The target is a Rha family transcriptional regulator from the Bacillus cereus group.

Target sequence: MSRLQAIQHPVSHLVFLEGNDLVTDSLTVADVFNKRHADVLKSIESLNCSKEFSERNFSLAEYKDAQQKIRPKYLLKRDGLMFWLWDIRVKELLK

Starting nanobody, numbered sequentially along the chain: DVQLQASGGGSVQAGGSLRLSCVASQNIDDDWLLGWYRQVPGSQRERVALIGRTRTAYAGSVEGRFTISRDNAKNSIYLQMNNLKPEDSAVYYCRASGDDEYWGQGTQVTVSS

Co-folded model of the target and the binder:
């Protein structure tokens, strides 16, 4: 399996290759959008979309944090990221 | 300190099924990251399946054939393995990551052609 590599650029900080797919992760999303990672995880888990869409676009993965403990993250495909962004925007507007 | 006890391994013909179980000595919280890994002697331990609060993930080589599940009321993690192949032969380890990381002792799965 190919090693992921982030593309260096403001937009490219959101995406990297996972095999043949262009993806980002929930850690990068949290950093770019100035949100707590835990809050990003919860928002992905509460998205109102079909299970098929969710499974295709949000993949559970793991990473080691600064204390070398294994923590969960999500890998997001482009469509998943766009839906997540739309959902957040709608919820903020409806407040 | 959490101890994990893995079981359910054994010998099976290709195409067969096995169900692995892993019982924790203490409660497993919903937000713990749980998984199954496998190792062939001389190789690095590889991830087979993960389960978080609501989502699962699988190695490509087992997707569609293996199903990870959890039963927090029984402090248990399961791996249902269907359509087994000789390349699935390995020692299978469960893992629970909560406030710390805990590993089971492993259970041998052997699949013959």
């Amino acid at each position: 399996m190919s090693r992921l590599q982030a593309i260096q650029h403001p937009v490219s900080h959101l995406v990297f290759l996972e095999g043949n797919d262009l993806v980002t992760d929930s850690l990068t999303v949290a950093d770019v959008f100035n949100k707590r990672h835990a809050d990003v995880l919860k928002s992905i888990e509460s998205l109102n979309c079909s299970k098929e869409f969710s499974e295709r676009n949000f993949s559970l993965a793991e990473y080691k944090d600064a204390q070398q403990k294994i923590r969960p993250k999500y890998l997001l495909k482009r469509d998943g990221l766009m839906f997540w962004l739309w959902d957040i925007r709608v919820k903020e507007l409806l407040k | 300190d959490v101890q994990l006890q893995a079981s359910g391994g054994g010998s099976v013909q290709a195409g067969g099924s096995l169900r692995l179980s892993c019982v924790a000595s203490q409660n497993i919280d919903d937000d713990w990251l749980l998984g199954w890994y496998r190792q062939v002697p001389g190789s690095q331990r590889e991830r087979v399946a993960l389960i978080g609060r609501t989502r699962t993930a699988y190695a490509g080589s087992v997707e569609g054939r293996f199903t990870i599940s959890r039963d927090n009321a029984k402090n248990s993690i399961y791996l249902q393995m269907n359509n087994l192949k000789p390349e699935d032969s390995a020692v299978y380890y469960c893992r629970a990551s909560g406030d710390d990381e805990y590993w089971g002792q492993g259970t041998q799965v052997t699949v013959s052609s």

Every structure here, and every gain or loss of binding, is computed rather than measured.

## Round 1: positions 53 and 55

Predicted affinity for R53Y with R55Y is severely compromised. In the starting binder's CDR2, Arg53 forms a salt bridge with the target's helical Glu45. Its neighbor Arg55 hydrogen-bonds to the target's Ser54 and Ile44 backbone and lies against Leu60 and Tyr74. The variant cannot be placed reliably, perhaps because tyrosines lack the charge and flexibility these contacts use.

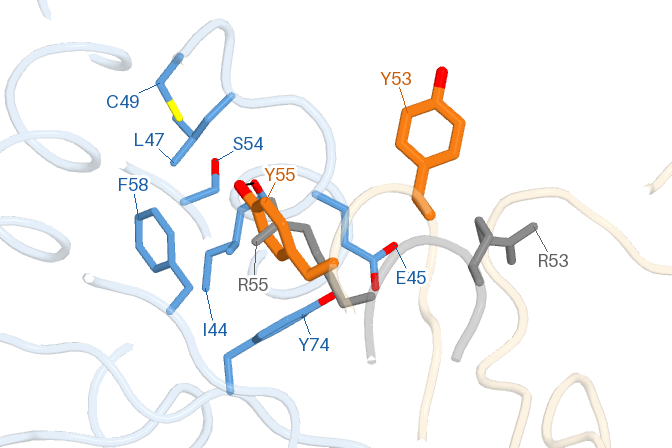
R53Y and R55Y near target Ile44, Glu45, Ser54 and Tyr74, with old side chains gray, new ones orange and target residues blue. Each close-up shows one of several predicted models, with close polar atoms joined by dashes; some don't hold up in repeat predictions, and the text doesn't count them.

## Round 2: positions 28, 34 and 54

Given I28V, L34A and T54R, predicted binding drops. The binder's Ile28 and Leu34, in CDR1, make no lasting target contact, and its Thr54, in CDR2, only grazes target Glu45 and Tyr74. The variant's placement is uncertain, and these sparse contacts do not explain the loss.

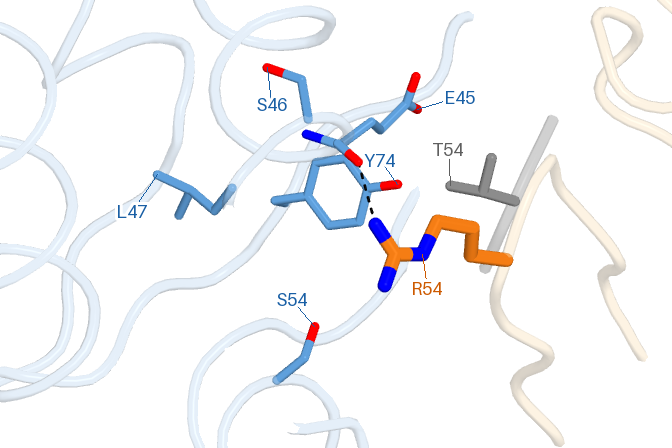
T54R near target Glu45, Ser54 and Tyr74.

## Round 3: positions 50, 51 and 54

With L50V, I51A and T54R, modelled binding weakens greatly. In CDR2, Leu50 rests against the target's strand residues Ala61 and Glu62, while Ile51 and Thr54 hardly reach the target. No dependable complex emerges. Valine may be too short to replace the leucine, though any of the three mutations could be responsible.

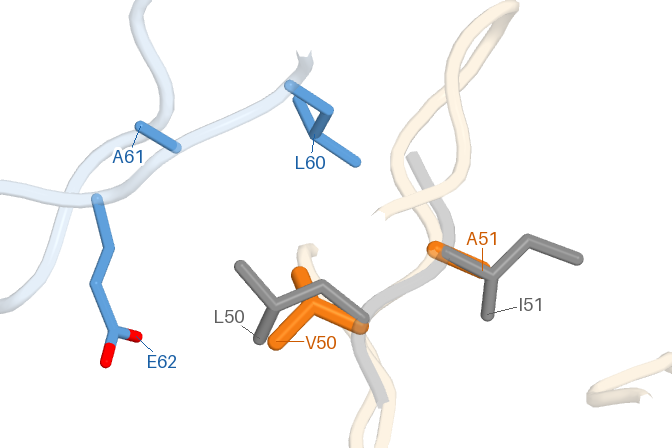
L50V and I51A beside target Leu60, Ala61 and Glu62.

## Round 4: positions 95 and 101

If the binder undergoes R95K and E101M, its complex is expected to form far less readily. In CDR3, Arg95 pairs with the charge of target Glu62, and both it and Glu101 touch target Ile70. Lysine keeps the charge and methionine could suit isoleucine, yet no clear binding mode appears. Chemically reasonable swaps may still miss the required geometry.

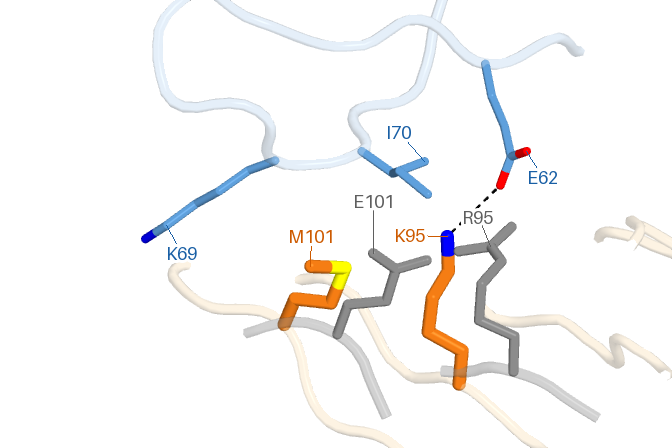
R95K and E101M near target Glu62, Lys69 and Ile70.

## Round 5: positions 33, 95 and 99

Predicted affinity for L33F, R95Y and D99H is improved. In CDR1, Leu33 touches target Leu60 and Pro72; Phe33 keeps these and reaches Leu41, Glu45 and Tyr74. In CDR3, Tyr95 gives up the salt bridge to target Glu62 but stays against Ile70 and hydrogen-bonds to its backbone. His99 loses the aspartate's backbone hydrogen bond to target Lys69 and just brushes Arg71.

Other contacts shift: the binder's framework Tyr37 gains target Ile70, while its Arg53 loses the Glu45 salt bridge. Wider coverage of nonpolar surface by the phenylalanine is a plausible benefit, though not an isolated one. All three mutations enter the running best.

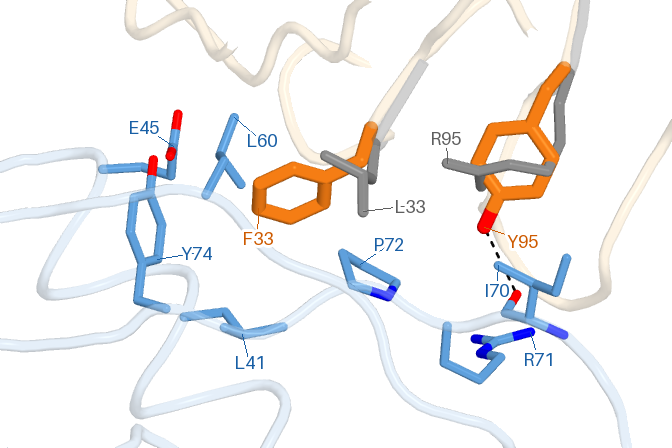
L33F and R95Y with target Leu41, Leu60, Ile70, Pro72 and Tyr74.

## Round 6: positions 54 and 97

Given T54V and S97K, computed binding drops sharply. The binder's Thr54 is peripheral, but its Ser97, in CDR3, sits against target Pro72. The variant has no trustworthy placement. A long, charged lysine may not fit where serine does.

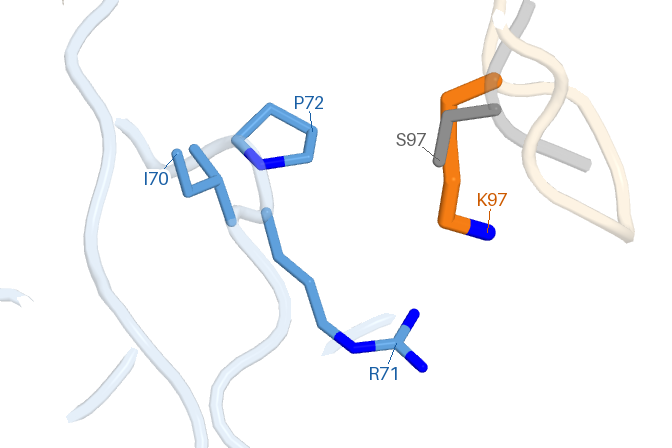
S97K beside target Ile70, Arg71 and Pro72.

## Round 7: positions 55 and 57

With R55L and A57P, predicted binding weakens greatly, and the docking becomes uncertain. Leucine cannot reproduce the side-chain hydrogen bonds from binder Arg55 to target Ile44 and Ser54. Proline, replacing an alanine that touches target Leu60, removes a backbone NH and may distort CDR2.

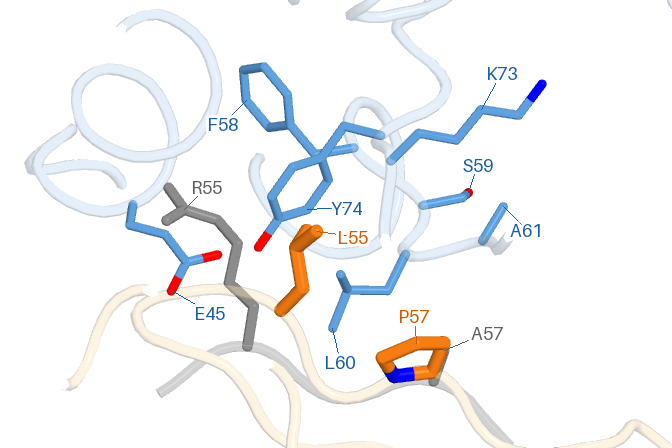
R55L and A57P near target Glu45, Phe58, Leu60 and Tyr74.

## Round 8: positions 33, 95 and 100

If the binder undergoes F33L, Y95R and D100G, its complex is expected to form much less readily. Binder Leu33 touches target Glu62, Arg71 and Pro72 but loses the ring's contacts with Leu41, Glu45, Leu60 and Tyr74. Arg95 trades its predecessor's hydrogen bond to target Ile70 for the Glu62 salt bridge, while Gly100 forfeits the aspartate's salt bridge to target Lys69. The restored charge pair apparently cannot offset the combined losses.

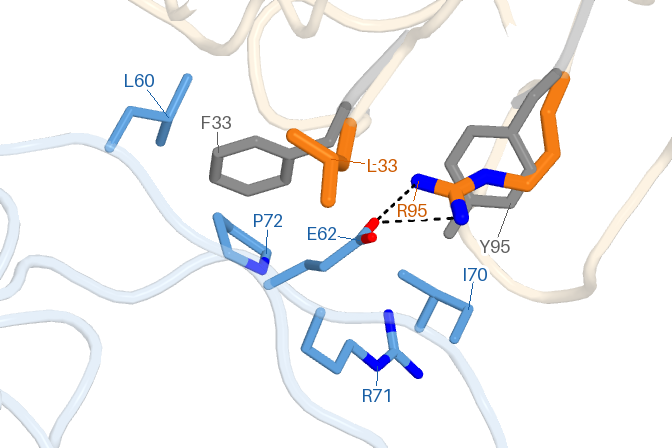
F33L and Y95R with target Leu60, Glu62, Ile70 and Pro72.

## Round 9: positions 54, 56 and 57

Predicted affinity for T54K, T56W and A57L is badly compromised. Both CDR2 threonines lie at the fringe of the interface, and Ala57 meets target Leu60. Every replacement is larger, so crowding is possible, but the complex is too uncertain to show it.

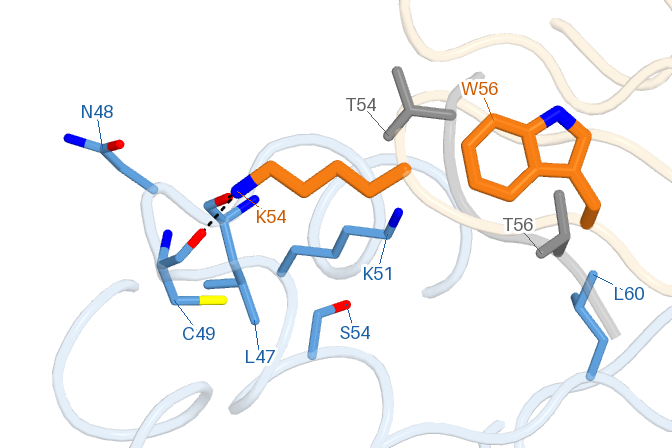
T54K and T56W near target Leu47, Ser54 and Leu60.

## Round 10: positions 33 and 100

Given F33V and D100I, modelled binding falls steeply, with no convincing arrangement of the partners. Valine is probably too small to span the target's Leu41, Leu60, Pro72 and Tyr74 as binder Phe33 does. Isoleucine, meanwhile, cannot pair with target Lys69 as Asp100 does.

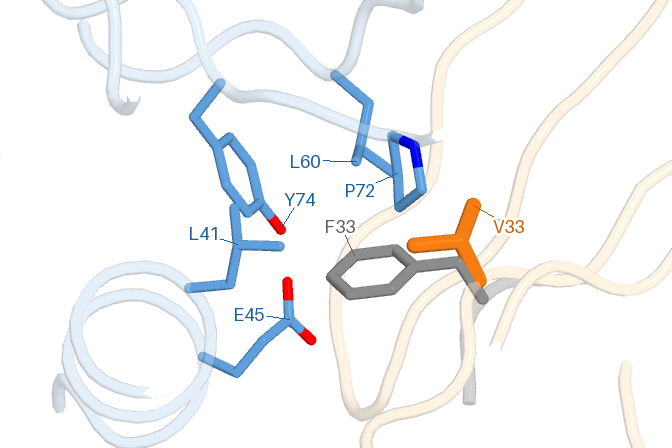
F33V facing target Leu41, Leu60, Pro72 and Tyr74.

## Round 11: positions 33 and 98

With F33L and G98Y, predicted binding weakens markedly, and the variant finds no clear position. The binder again loses its ring at 33. Its Gly98, in CDR3, makes a backbone hydrogen bond to target Arg71, a close approach that a bulky tyrosine could obstruct.

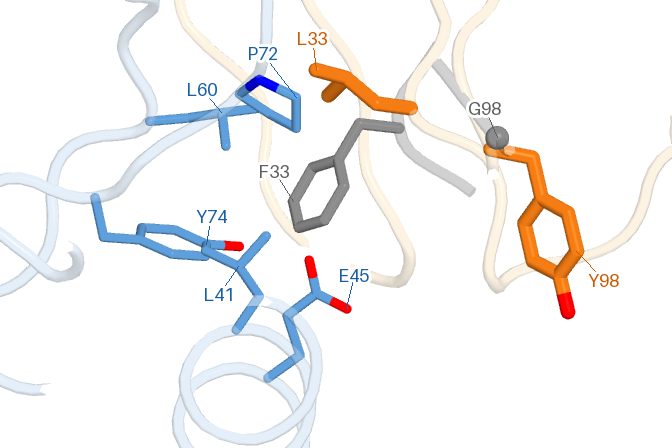
F33L and G98Y, with target Leu41, Leu60, Pro72 and Tyr74.

## Round 12: positions 55, 57 and 95

If the binder undergoes R55W, A57F and Y95S, its complex is predicted to form far less readily. Large rings replace the hydrogen-bonding Arg55 and the small Ala57 beside target Leu60, while serine removes the ring lying against target Ile70. No reliable structure results; excess bulk in CDR2 and too little in CDR3 could both contribute.

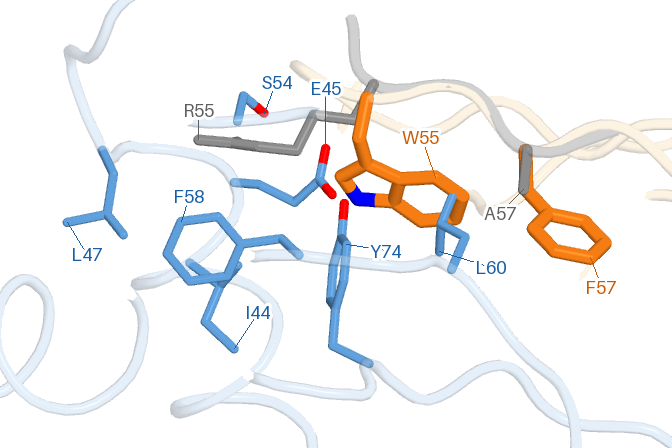
R55W and A57F near target Ile44, Ser54, Leu60 and Tyr74.

## Round 13: positions 31, 33 and 100

Expected affinity for D31N, F33Q and D100S is severely compromised. The binder's Asp31, in CDR1, and Asp100 form salt bridges with target Lys42 and Lys69, respectively. Neutral replacements cannot keep these, and glutamine offers a polar amide to the largely nonpolar patch under Phe33. The variant's placement is unresolved, so these remain likely costs only.

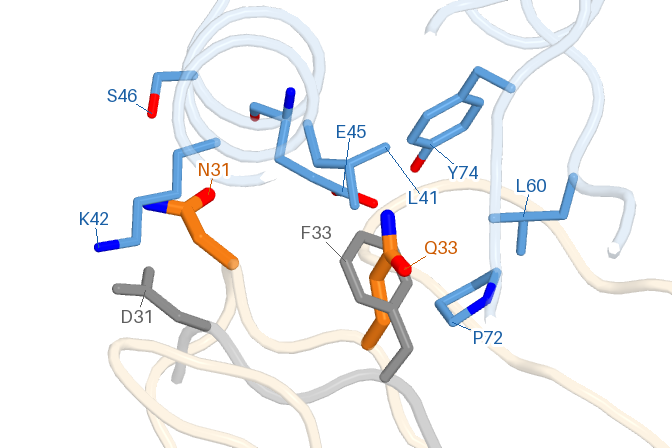
D31N and F33Q near target Lys42, Leu60, Pro72 and Tyr74.

## Round 14: positions 52 and 55

Given G52Y and R55N, predicted binding rises. In CDR2, Gly52 scarcely reaches the target, whereas Tyr52 lies against its Leu60 and Pro72. Asn55 loses the arginine's hydrogen bonds to target Ile44 and Ser54, but hydrogen-bonds to Tyr74 and touches Leu60.

The binder's Phe33 shifts from target Leu41, Glu45 and Tyr74 toward Glu62, Ile70 and Arg71, keeping Leu60 and Pro72. Two rings now share this nonpolar patch, which may explain the gain. Both mutations join the running best.

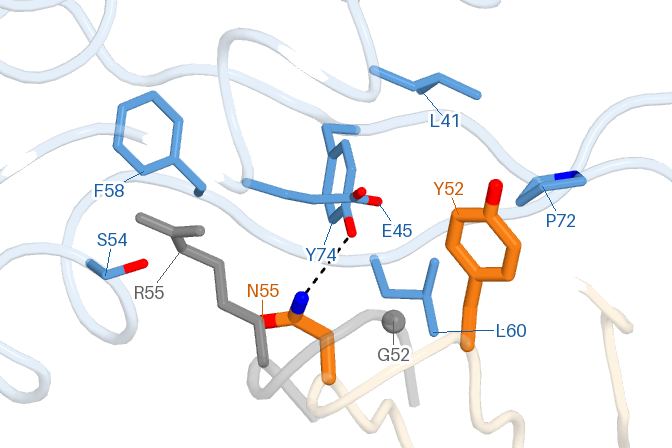
G52Y and R55N with target Ser54, Leu60, Pro72 and Tyr74.

## Round 15: positions 33, 51 and 97

With F33E, I51F and S97T, computed binding weakens greatly, and no credible complex forms. Glutamate puts a negative charge where binder Phe33 meets target Leu60, Ile70 and the acidic Glu62, a likely mismatch. The binder's Ile51 is marginal to the interface, while branching at Ser97 might disturb its hydrogen bond to the target's Ile70 backbone.

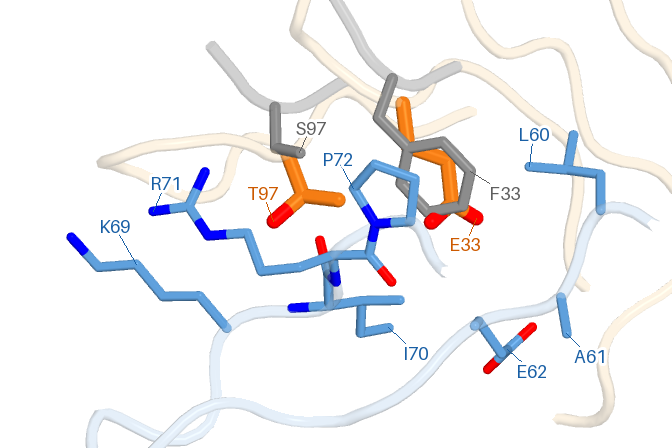
F33E and S97T near target Leu60, Glu62, Ile70 and Pro72.

## Round 16: positions 53 and 95

If the binder undergoes R53L and Y95S, its complex is expected to form less readily. In the running best, Arg53 again has a salt bridge to target Glu45; leucine keeps only the touch. Ser95 loses the tyrosine's packing and hydrogen bond with target Ile70. Binder Glu101 gains contact with Ile70, apparently too little to compensate.

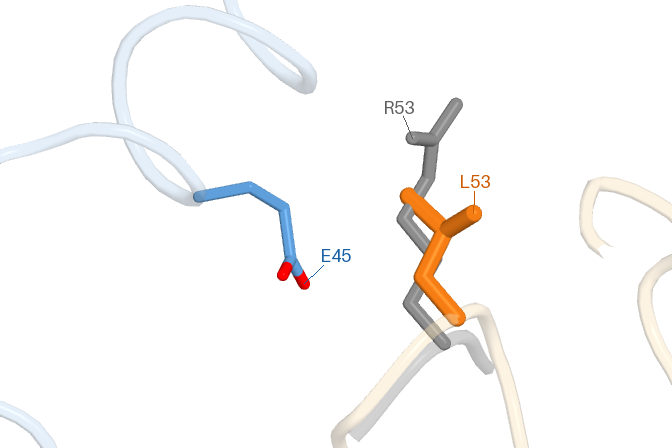
R53L beside target Glu45.

## Round 17: positions 95 and 97

Predicted affinity for Y95F with S97L is heavily compromised. Binder Tyr95 and Ser97 both hydrogen-bond to the backbone of target Ile70, and these mutations remove both hydroxyls. The variant cannot be positioned with confidence. Lost hydrogen bonds or the leucine's bulk could account for this.

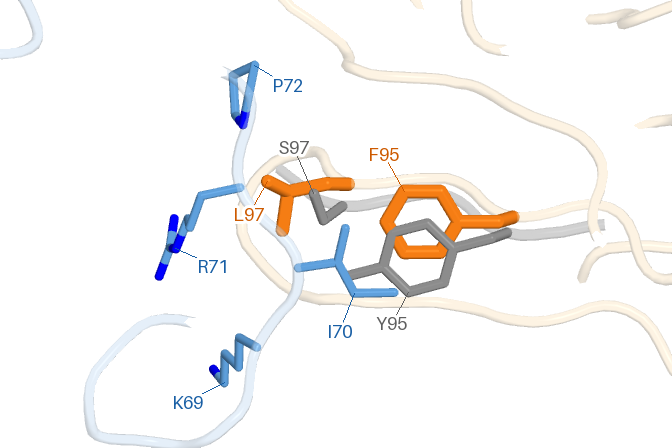
Y95F and S97L near target Lys69, Ile70, Arg71 and Pro72.

## Round 18: positions 55 and 95

Given N55R and Y95R, predicted binding rises. Binder Arg55 gives up the asparagine's hydrogen bond to target Tyr74 but still touches it and Leu60. It adds a salt bridge to Glu45 and hydrogen bonds to Ser54 and the backbones of Ser54 and Phe58. Binder Arg95 stays against target Ile70, although neither it nor Ser97 now hydrogen-bonds there.

The polar network at 55 seems the likelier source of the gain, and suggests that round 14 owed more to Tyr52 than to Asn55. Both arginines are kept.

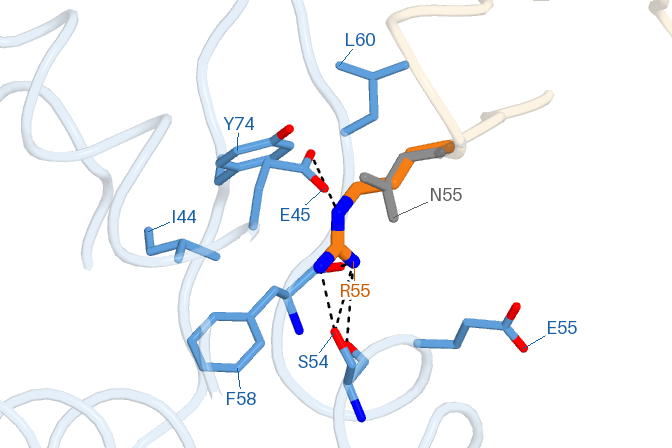
N55R among target Glu45, Ser54, Phe58, Leu60 and Tyr74.

## What this target wants

The round 18 design is the overall best, with a confidently modelled interface and far better predicted binding than the start. Its net mutations are L33F, G52Y and D99H.

Final sequence: DVQLQASGGGSVQAGGSLRLSCVASQNIDDDWFLGWYRQVPGSQRERVALIYRTRTAYAGSVEGRFTISRDNAKNSIYLQMNNLKPEDSAVYYCRASGHDEYWGQGTQVTVSS

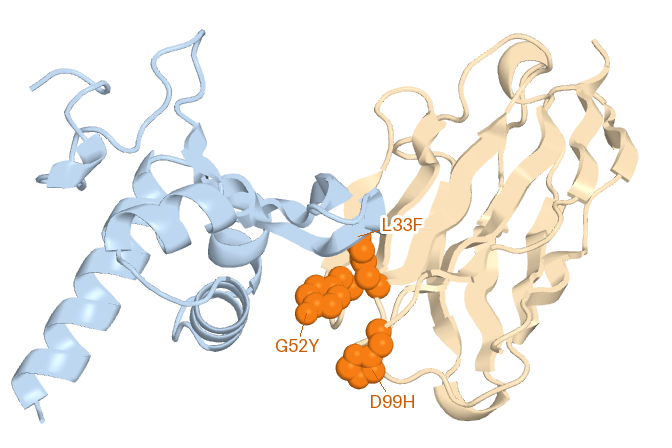
The final complex, with the target pale blue, the binder pale orange and side chains that differ from the start as orange spheres.

The predictions favor aromatic rings at binder positions 33 and 52, covering the target's Leu60 and Pro72, with Leu50 and a small Ala57 alongside. At 55 they favor arginine, which reaches target Glu45, Ser54 and Phe58, although asparagine is tolerated together with Tyr52.

On the target's strands, the binder's framework Tyr37 hydrogen-bonds to Glu62, and the backbones of its Gly98 and His99 bond to Arg71. Binder position 95 suits arginine or tyrosine, each long enough to lie against target Ile70, which binder Glu101 and Trp103 also touch.

The predictions disfavor smaller or polar residues at binder position 33, hydrophobic or aromatic ones at 55, enlargement of 57, 97 or 98, and loss of Arg53 or Asp100. Each of these was tried only alongside other mutations, so the warnings are inferences from combinations.